Student: A lone histidine sits among the many acidic residues of this largely helical site on a PIN domain-containing protein from Runella. Here are the sequences, each numbered sequentially along its chain.

Target: MGARYLIDTSGYSRYLDDRLSVESSEFMDSVLEDAPAMCFVVKIELRSFQGDVDREHTIADLVNSSRIIELTDDVIEKTIELRKKAKIKLPDAIIAATAIIHNLTLLSTNDSDFLKVPKLKYKSLNT

Starting nanobody: QVQLVESGGGLVQAGGSLRLSCAASGYTDSIRVMGWYRQAPGKERELVAGIFVRSGNTYYADSVKGRFTISRDNAKNTVYLQMNSLKPEDTAVYYCAASLNYRRRYRYWGQGTQVTVSS

Co-folded model of the target and the binder:
């Protein structure tokens, strides 16, 4: 069974910092135990952040329990297309393109950037 | 509280196999994730493998994929790490870990069991 969700860095960060609502945190719990997708950009961002030992171990668990989606030619072309149509920073455009190409629902707290992306299946964690 | 006791470590030649066990006791119904970490001399403790208790889904560090298998018995109080095709680089103290939530803020550790892989 393939992954249904892709989570961006804001979703992980708010989840780990206890900054999500109870409902969003419980939804994240269910997603995380079922091997979600993770864009390679998100892997880089999560592993680049310096934290205490417990956070580093949790990030290792999250990365290794996720299906990492690497950059491919179709994601590159979709990213180019999105950036020509809208003012979107490169990391966000790659994440959105990955979700579109792989038919995944993106989970994020960054509503302002992602709600404007056409054809993106999006579920906000800000509820 | 949760208590974790590892066993099964030892000395083995490269290419060999070893099976580690971790028995959990105490408030085990609250455990959401169990797993194995390892620490070689002079290095940081690193993930080896994990298992989500509720779903049964497993995950592995890249360095051990295809060689190691984590499993849990039907009693759900014991996890195993089957280590095949062992390499000298696998030499480390292996620690069992358990977490009560997926954010892993509360983590319990065993005492560790030494695995030494000779060439």
């Amino acid at each position: 069974m393939g992954a249904r969700y892709l989570i961006d860095t804001s979703g992980y960060s708010r989840y780990l910092d206890d900054r999500l609502s109870v409902e969003s945190s419980e939804f994240m719990d269910s997603v995380l135990e079922d091997a979600p997708a993770m864009c390679f950009v998100v892997k880089i961002e999560l592993r680049s952040f310096q934290g205490d030992v417990d956070r580093e171990h949790t990030i290792a668990d999250l990365v290794n329990s996720s299906r990492i989606i690497e950059l491919t030619d179709d994601v590159i072309e979709k990213t180019i297309e999105l950036r020509k149509k809208a003012k979107i920073k490169l990391p966000d455009a790659i994440i959105a393109a990955t979700a579109i190409i792989h038919n995944l629902t993106l989970l994020s707290t960054n509503d302002s950037d992602f709600l404007k992306v056409p054809k993106l299946k999006y579920k906000s964690l800000n509820t | 509280q949760v208590q974790l006791v590892e066993s099964g470590g030892g000395l083995v030649q490269a290419g060999g196999s070893l099976r580690l066990s971790c028995a959990a006791s105490g408030y085990t119904d609250s455990i959401r994730v169990m797993g194995w970490y390892r620490q070689a001399p002079g290095k940081e403790r690193e993930l080896v493998a994990g298992i989500f208790v509720r779903s049964g889904n497993t995950y592995y560090a890249d360095s051990v994929k295809g060689r190691f298998t984590i499993s849990r018995d039907n009693a759900k109080n014991t996890v195993y790490l089957q280590m095949n095709s062992l390499k000298p680089e696998d030499t480390a103290v292996y620690y069992c870990a358990a977490s009560l939530n997926y954010r892993r803020r509360y983590r319990y550790w065993g005492q560790g069991t030494q695995v030494t892989v000779s060439s």

How do they meet?

Tutor: All structures and effects on binding here come from computation, not measurement. The nanobody's framework residues Tyr37 and Trp109 lie against that histidine, the target's His57. Its CDR2 reaches the target's Glu33 and the stretch from Asp61 to Ser65, while CDR3 meets Tyr15, Asp18, Asp29, Glu33 and Asp61.

Student: Each step alters the nanobody, and the starting design is the current lead. What about valine in place of both Phe52 in CDR2 and Tyr102 in CDR3?

Tutor: Predicted affinity decreases sharply, and no reliable pose emerges. Phe52 rests on the target's Glu33 and Ser65, while Tyr102 covers Tyr15, Asp29 and Glu33 and hydrogen-bonds to Glu33. Valines are probably too short to do the work of those rings.

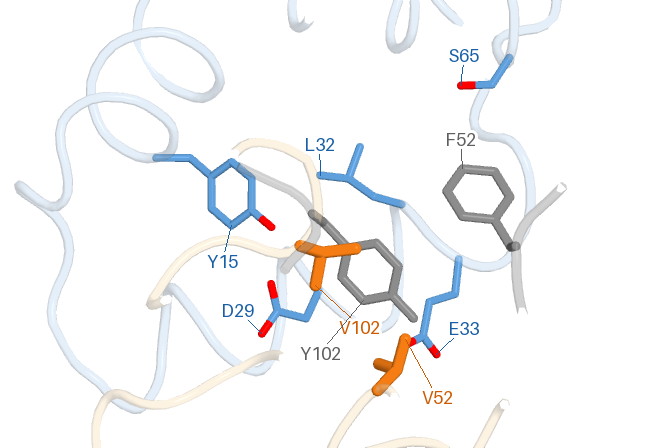
Valine in place of Phe52 and Tyr102 near the target's Tyr15, Asp29, Glu33 and Ser65, with old side chains gray, new ones orange and target residues blue. In every panel, a dashed line is a polar contact in that particular model; a bond that most other predictions lack is treated as absent in the text.

Student: And asparagine in place of both Phe52 and Tyr59, in CDR2?

Tutor: This underperforms badly in silico, with no dependable placement. Tyr59 ordinarily hydrogen-bonds to the target's Asp61 and lies across Asp61, Asn64 and Ser65. Asparagine can hydrogen-bond too, but presumably lacks the reach and flat surface.

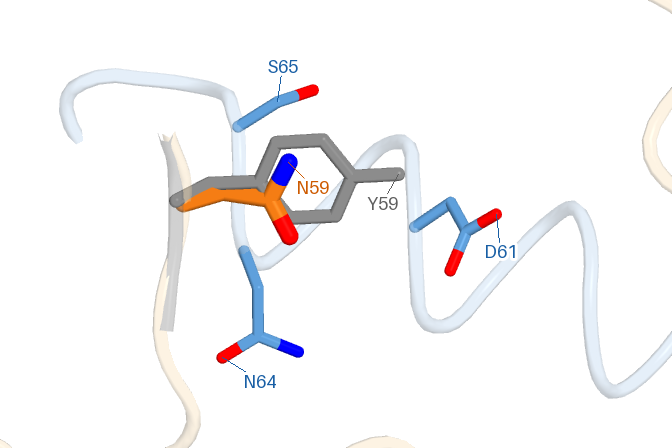
Asparagine in place of Tyr59, overlaid on the earlier pose by the target's Asp61, Asn64 and Ser65.

Student: Suppose we put leucine in place of Phe52 and aspartate in place of Tyr59?

Tutor: The pair is predicted to weaken binding greatly, and the pose is again uncertain. Leucine stays hydrophobic, but both rings are gone, and aspartate would bring negative charge toward the target's Asp61, a likely source of repulsion.

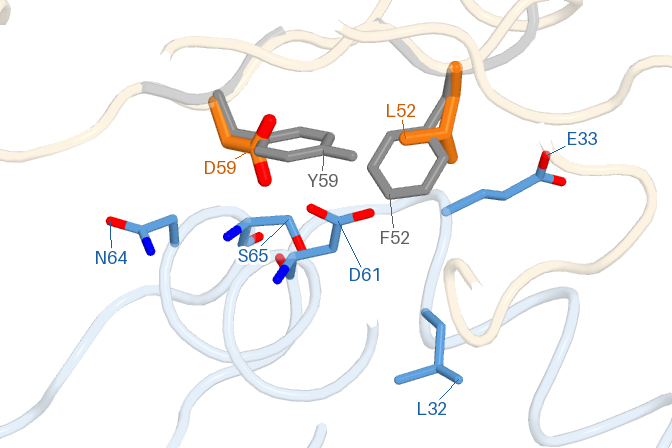
Leucine in place of Phe52 and aspartate in place of Tyr59, overlaid on the earlier pose near the target's Leu32, Glu33, Asp61 and Ser65.

Student: What of tyrosine in place of Asn57, in CDR2, with phenylalanine in place of Tyr102?

Tutor: Predicted affinity decreases steeply. Asn57's hydrogen bond to the backbone of the target's Glu33 gives way to tyrosine packing on Ala35 and Ser65. Phe102 touches the target's Tyr15, Leu32 and Glu33 but has no hydroxyl to bond with Glu33. The binder's Arg54 gains a salt bridge to that glutamate, apparently too little to offset two lost hydrogen bonds.

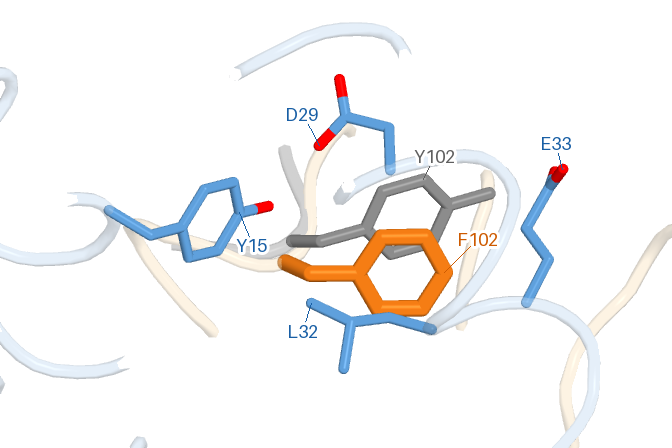
Phenylalanine in place of Tyr102, beside the target's Tyr15, Asp29, Leu32 and Glu33.

Student: How about aspartate in place of Ser55, in CDR2, and threonine in place of Arg103, in CDR3?

Tutor: The variant underperforms in silico by a wide margin and finds no convincing pose. Ser55 hydrogen-bonds to the backbone of the target's Glu33, and Arg103 leans on Tyr15 while forming a salt bridge with Asp18. Adding an acid and removing a base probably both suit this acidic surface poorly.

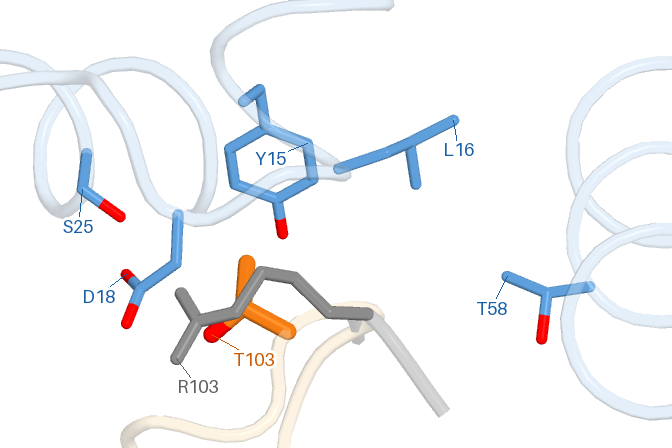
Threonine in place of Arg103, near the target's Tyr15, Leu16 and Asp18.

Student: Then valine in place of Arg54, in CDR2, and tyrosine in place of Arg104, in CDR3?

Tutor: These are predicted to weaken binding. The arginines only graze the target's Glu33 and Thr58, respectively. Val54 now packs against Glu33, Tyr104 against the target's Asp54, Arg55 and Thr58, and the binder's Arg105 gains a salt bridge to Asp18. Those added contacts don't explain the decline, though losing two positive charges might contribute.

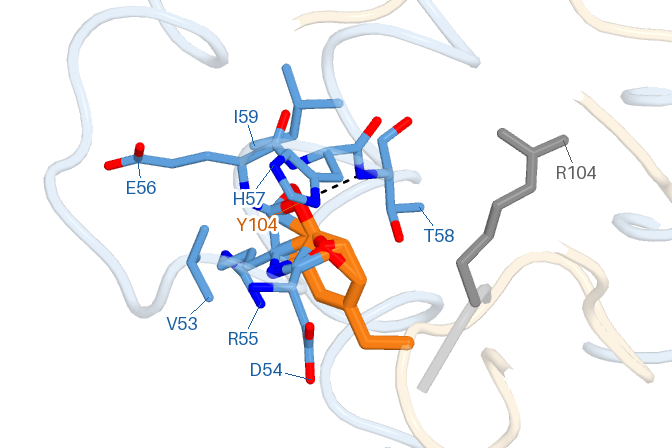
Tyrosine in place of Arg104, alongside the target's residues from Val53 to Ile59.

Student: What happens with glutamate in place of Ser55 and phenylalanine in place of Asn57?

Tutor: There is a large decrease in predicted affinity, and no trustworthy pose. Both original residues hydrogen-bond to the backbone of the target's Glu33. Phenylalanine's side chain cannot, and the new glutamate may be repelled by the target's Glu33 and Asp34.

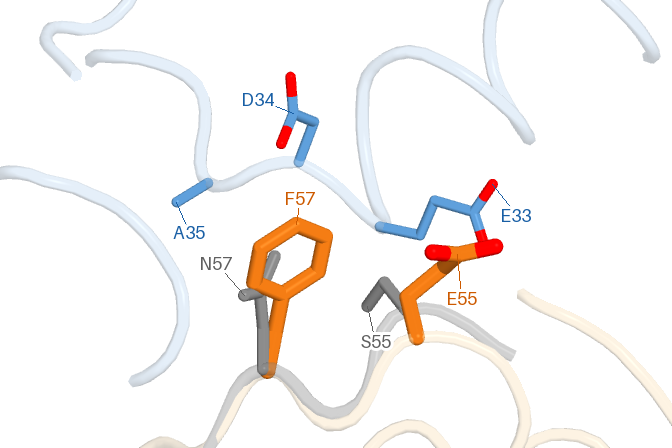
Glutamate in place of Ser55 and phenylalanine in place of Asn57, overlaid on the earlier pose by the target's Glu33, Asp34 and Ala35.

Student: And valine in place of Arg54 with serine in place of Asn57?

Tutor: That underperforms severely in silico. Neither new residue holds a contact, and the nanobody shifts. Its Tyr37 leaves the target's His57 and Asp61 to bond with Asp54, its Leu47 moves from Asn64 to Val53, and its Phe52 lands on His57. Asn57's backbone bond may help keep the original alignment.

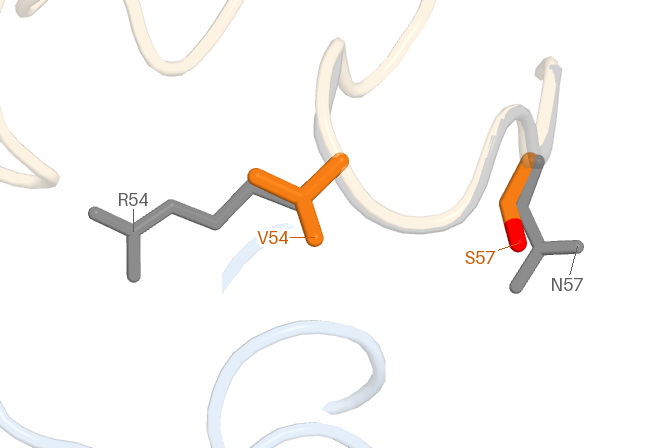
Valine in place of Arg54 and serine in place of Asn57, with the old binder overlaid on the new pose and no target residue near enough to draw.

Student: What about leucine in place of Val33, in CDR1, and proline in place of Arg104?

Tutor: Predicted affinity increases, and this becomes the current lead. Val33 has no lasting contact, whereas the longer leucine reaches the target's Asp61. Pro104 nestles against the target's Leu16, Asp54, Arg55 and Thr58, and the binder's Arg107 gains a hydrogen bond to Thr58. The fit may be closer, but neither substitution can take the credit alone.

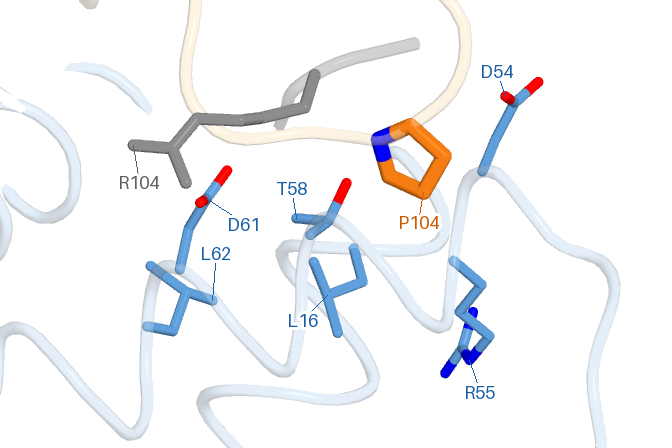
Proline in place of Arg104, with the target's Leu16, Asp54, Arg55 and Thr58.

Student: Keeping those, what about serine in place of both Tyr59 and Arg103?

Tutor: Binding is predicted to weaken drastically, with no clear pose. Serine is likely too short to replace either Tyr59's hold on the target's Asp61, Asn64 and Ser65 or Arg103's packing on Tyr15, and it has no charge for Asp18.

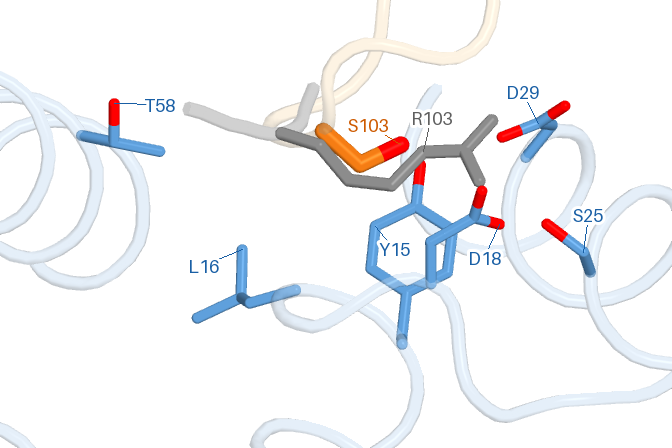
Serine in place of Arg103, near the target's Tyr15, Asp18 and Ser25.

Student: And aspartate in place of Arg32, in CDR1, with valine in place of Tyr102?

Tutor: This heavily underperforms the current lead in silico. Arg32's salt bridge to the target's Asp29 gives way to an acid close to Glu33. Val102 touches only the target's Tyr15 and Leu62, giving up tyrosine's hydrogen bonds to Glu33 and the Tyr15 backbone. The binder's Arg103 picks up Asp29, but its Leu33, Pro104 and Arg107 each lose a contact. Repulsion and poorer packing may both contribute.

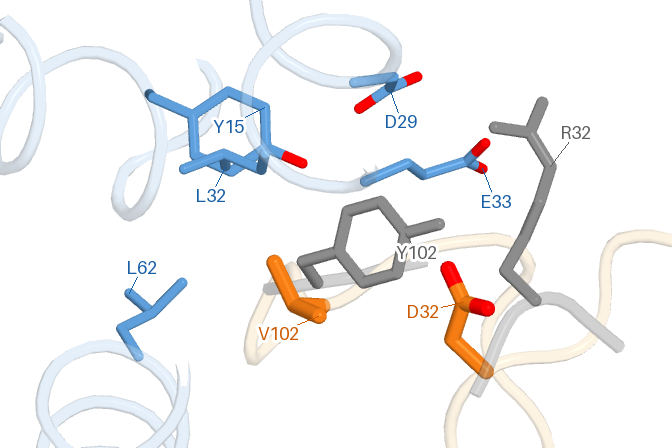
Aspartate in place of Arg32 and valine in place of Tyr102, near the target's Tyr15, Asp29, Glu33 and Leu62.

Student: What follows from threonine in place of Asn101 and glycine in place of Pro104, both in CDR3?

Tutor: They are predicted to strengthen binding, so both join Leu33 in the current lead. Neither residue at 101 makes steady contact, and glycine merely brushes the target's Asp54 and Thr58, giving up proline's packing. The binder's Ser55 gains packing on Glu33, but the contacts hardly account for the improvement. Perhaps the loop settles more comfortably.

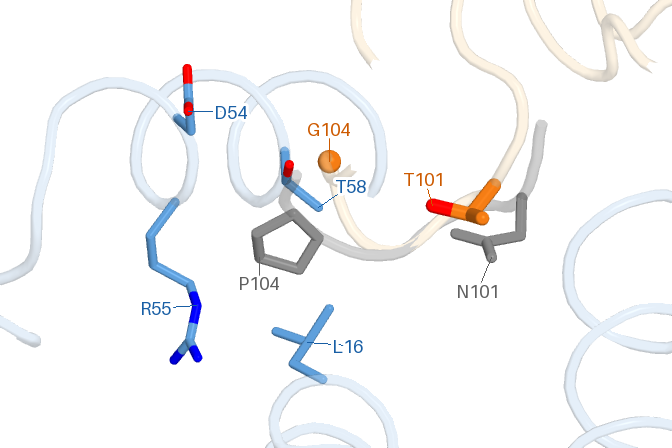
Threonine in place of Asn101 and glycine in place of Pro104, with the target's Leu16, Asp54, Arg55 and Thr58.

Student: How does leucine in place of Phe52 fare with methionine in place of Tyr102?

Tutor: Predicted affinity decreases. Phe52 spans the target's Leu32, Glu33 and Ser65, but leucine keeps only Glu33. Methionine keeps only Leu32, losing Tyr15, Asp29 and the hydrogen bond to Glu33, though the binder's Arg103 adds a backbone hydrogen bond with Thr58. Hydrophobic bulk seems an incomplete substitute for the rings.

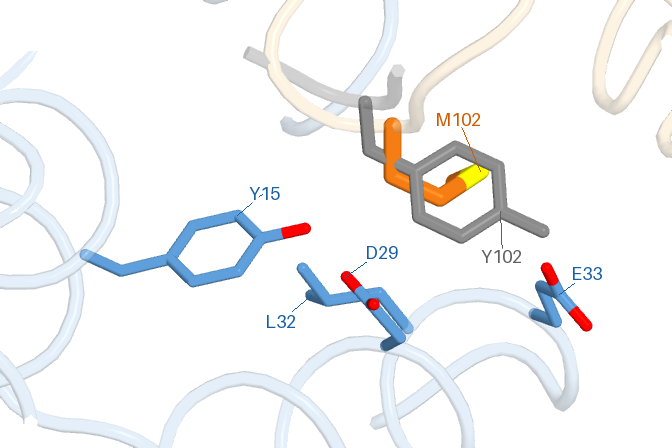
Methionine in place of Tyr102, beside the target's Tyr15, Asp29, Leu32 and Glu33.

Student: And glutamine in place of Tyr59 with tyrosine in place of Arg103?

Tutor: The design underperforms markedly in silico and cannot be placed with confidence. In the current lead, Arg103 pairs with the target's Asp18, hydrogen-bonds to Ser25 and the Tyr15 backbone, and lies along Tyr15 and Leu16. A neutral ring is unlikely to do all that, and glutamine lacks Tyr59's broad face for Asp61, Asn64 and Ser65.

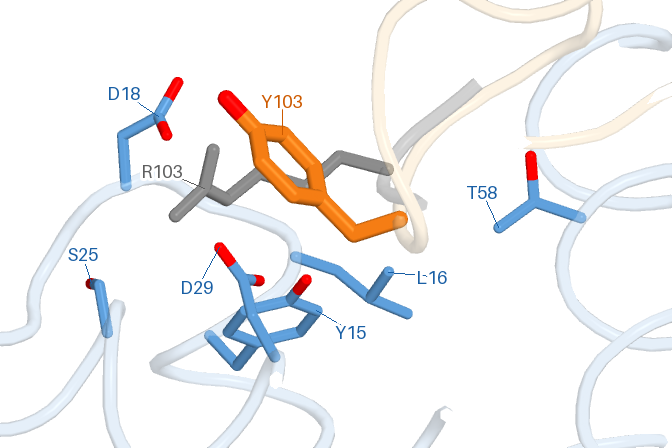
Tyrosine in place of Arg103, overlaid on the earlier pose by the target's Tyr15, Leu16, Asp18 and Ser25.

Student: What about histidine in place of Arg32 and serine in place of Phe52?

Tutor: Predicted affinity decreases greatly, and the pose is unresolved. Arg32 has no stable contact in the current lead, so suspicion falls on losing Phe52's packing against the target's Leu32, Glu33 and Ser65, although the two effects aren't separated.

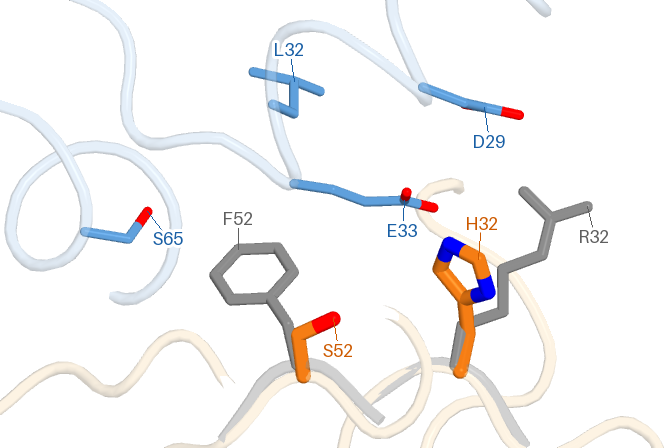
Histidine in place of Arg32 and serine in place of Phe52, overlaid on the earlier pose near the target's Asp29, Leu32, Glu33 and Ser65.

Student: Which design comes out best overall?

Tutor: The one with leucine in place of Val33, threonine in place of Asn101 and glycine in place of Arg104. It outperforms the start in silico, and its interface is confidently predicted.

Final nanobody: QVQLVESGGGLVQAGGSLRLSCAASGYTDSIRLMGWYRQAPGKERELVAGIFVRSGNTYYADSVKGRFTISRDNAKNTVYLQMNSLKPEDTAVYYCAASLTYRGRYRYWGQGTQVTVSS

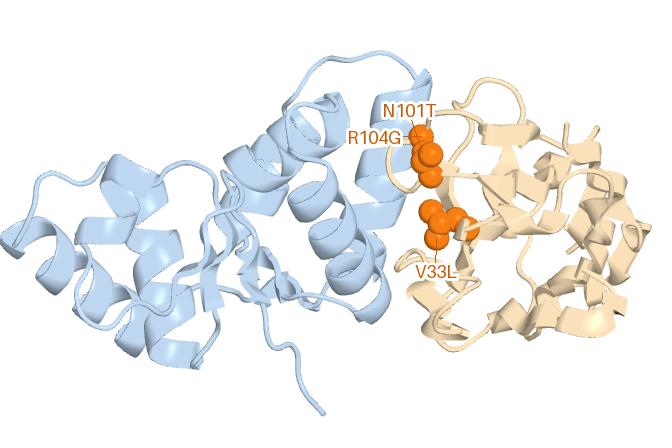
The final complex, with the target pale blue, the binder pale orange and side chains that differ from the start as orange spheres.

Student: So what does this target want from a binder?

Tutor: The predictions favor aromatic rings and hydrogen-bond donors against its acidic helices. The binder's Phe52 and Tyr102 cover the target's Leu32 and Glu33, with the tyrosine hydroxyl bonding to Glu33, while Tyr59 holds Asp61. The small polar Ser55 and Asn57 bind the Glu33 backbone, and the long, positive Arg103 reaches Asp18. The binder's Tyr37 and Trp109 on His57, Leu47 on Ala60 and Asn64, and Arg107 on Asp61 also carry the interface, though no step tests them.

The predicted gains come at binder positions with little initial contact: leucine at 33, threonine at 101, and proline or glycine at 104. Since every substitution comes paired, individual preferences remain inferences. With that caution, the predictions favor keeping the rings, the arginine at 103 and the backbone hydrogen bonds, and avoiding new acids near the target's Glu33 and Asp61.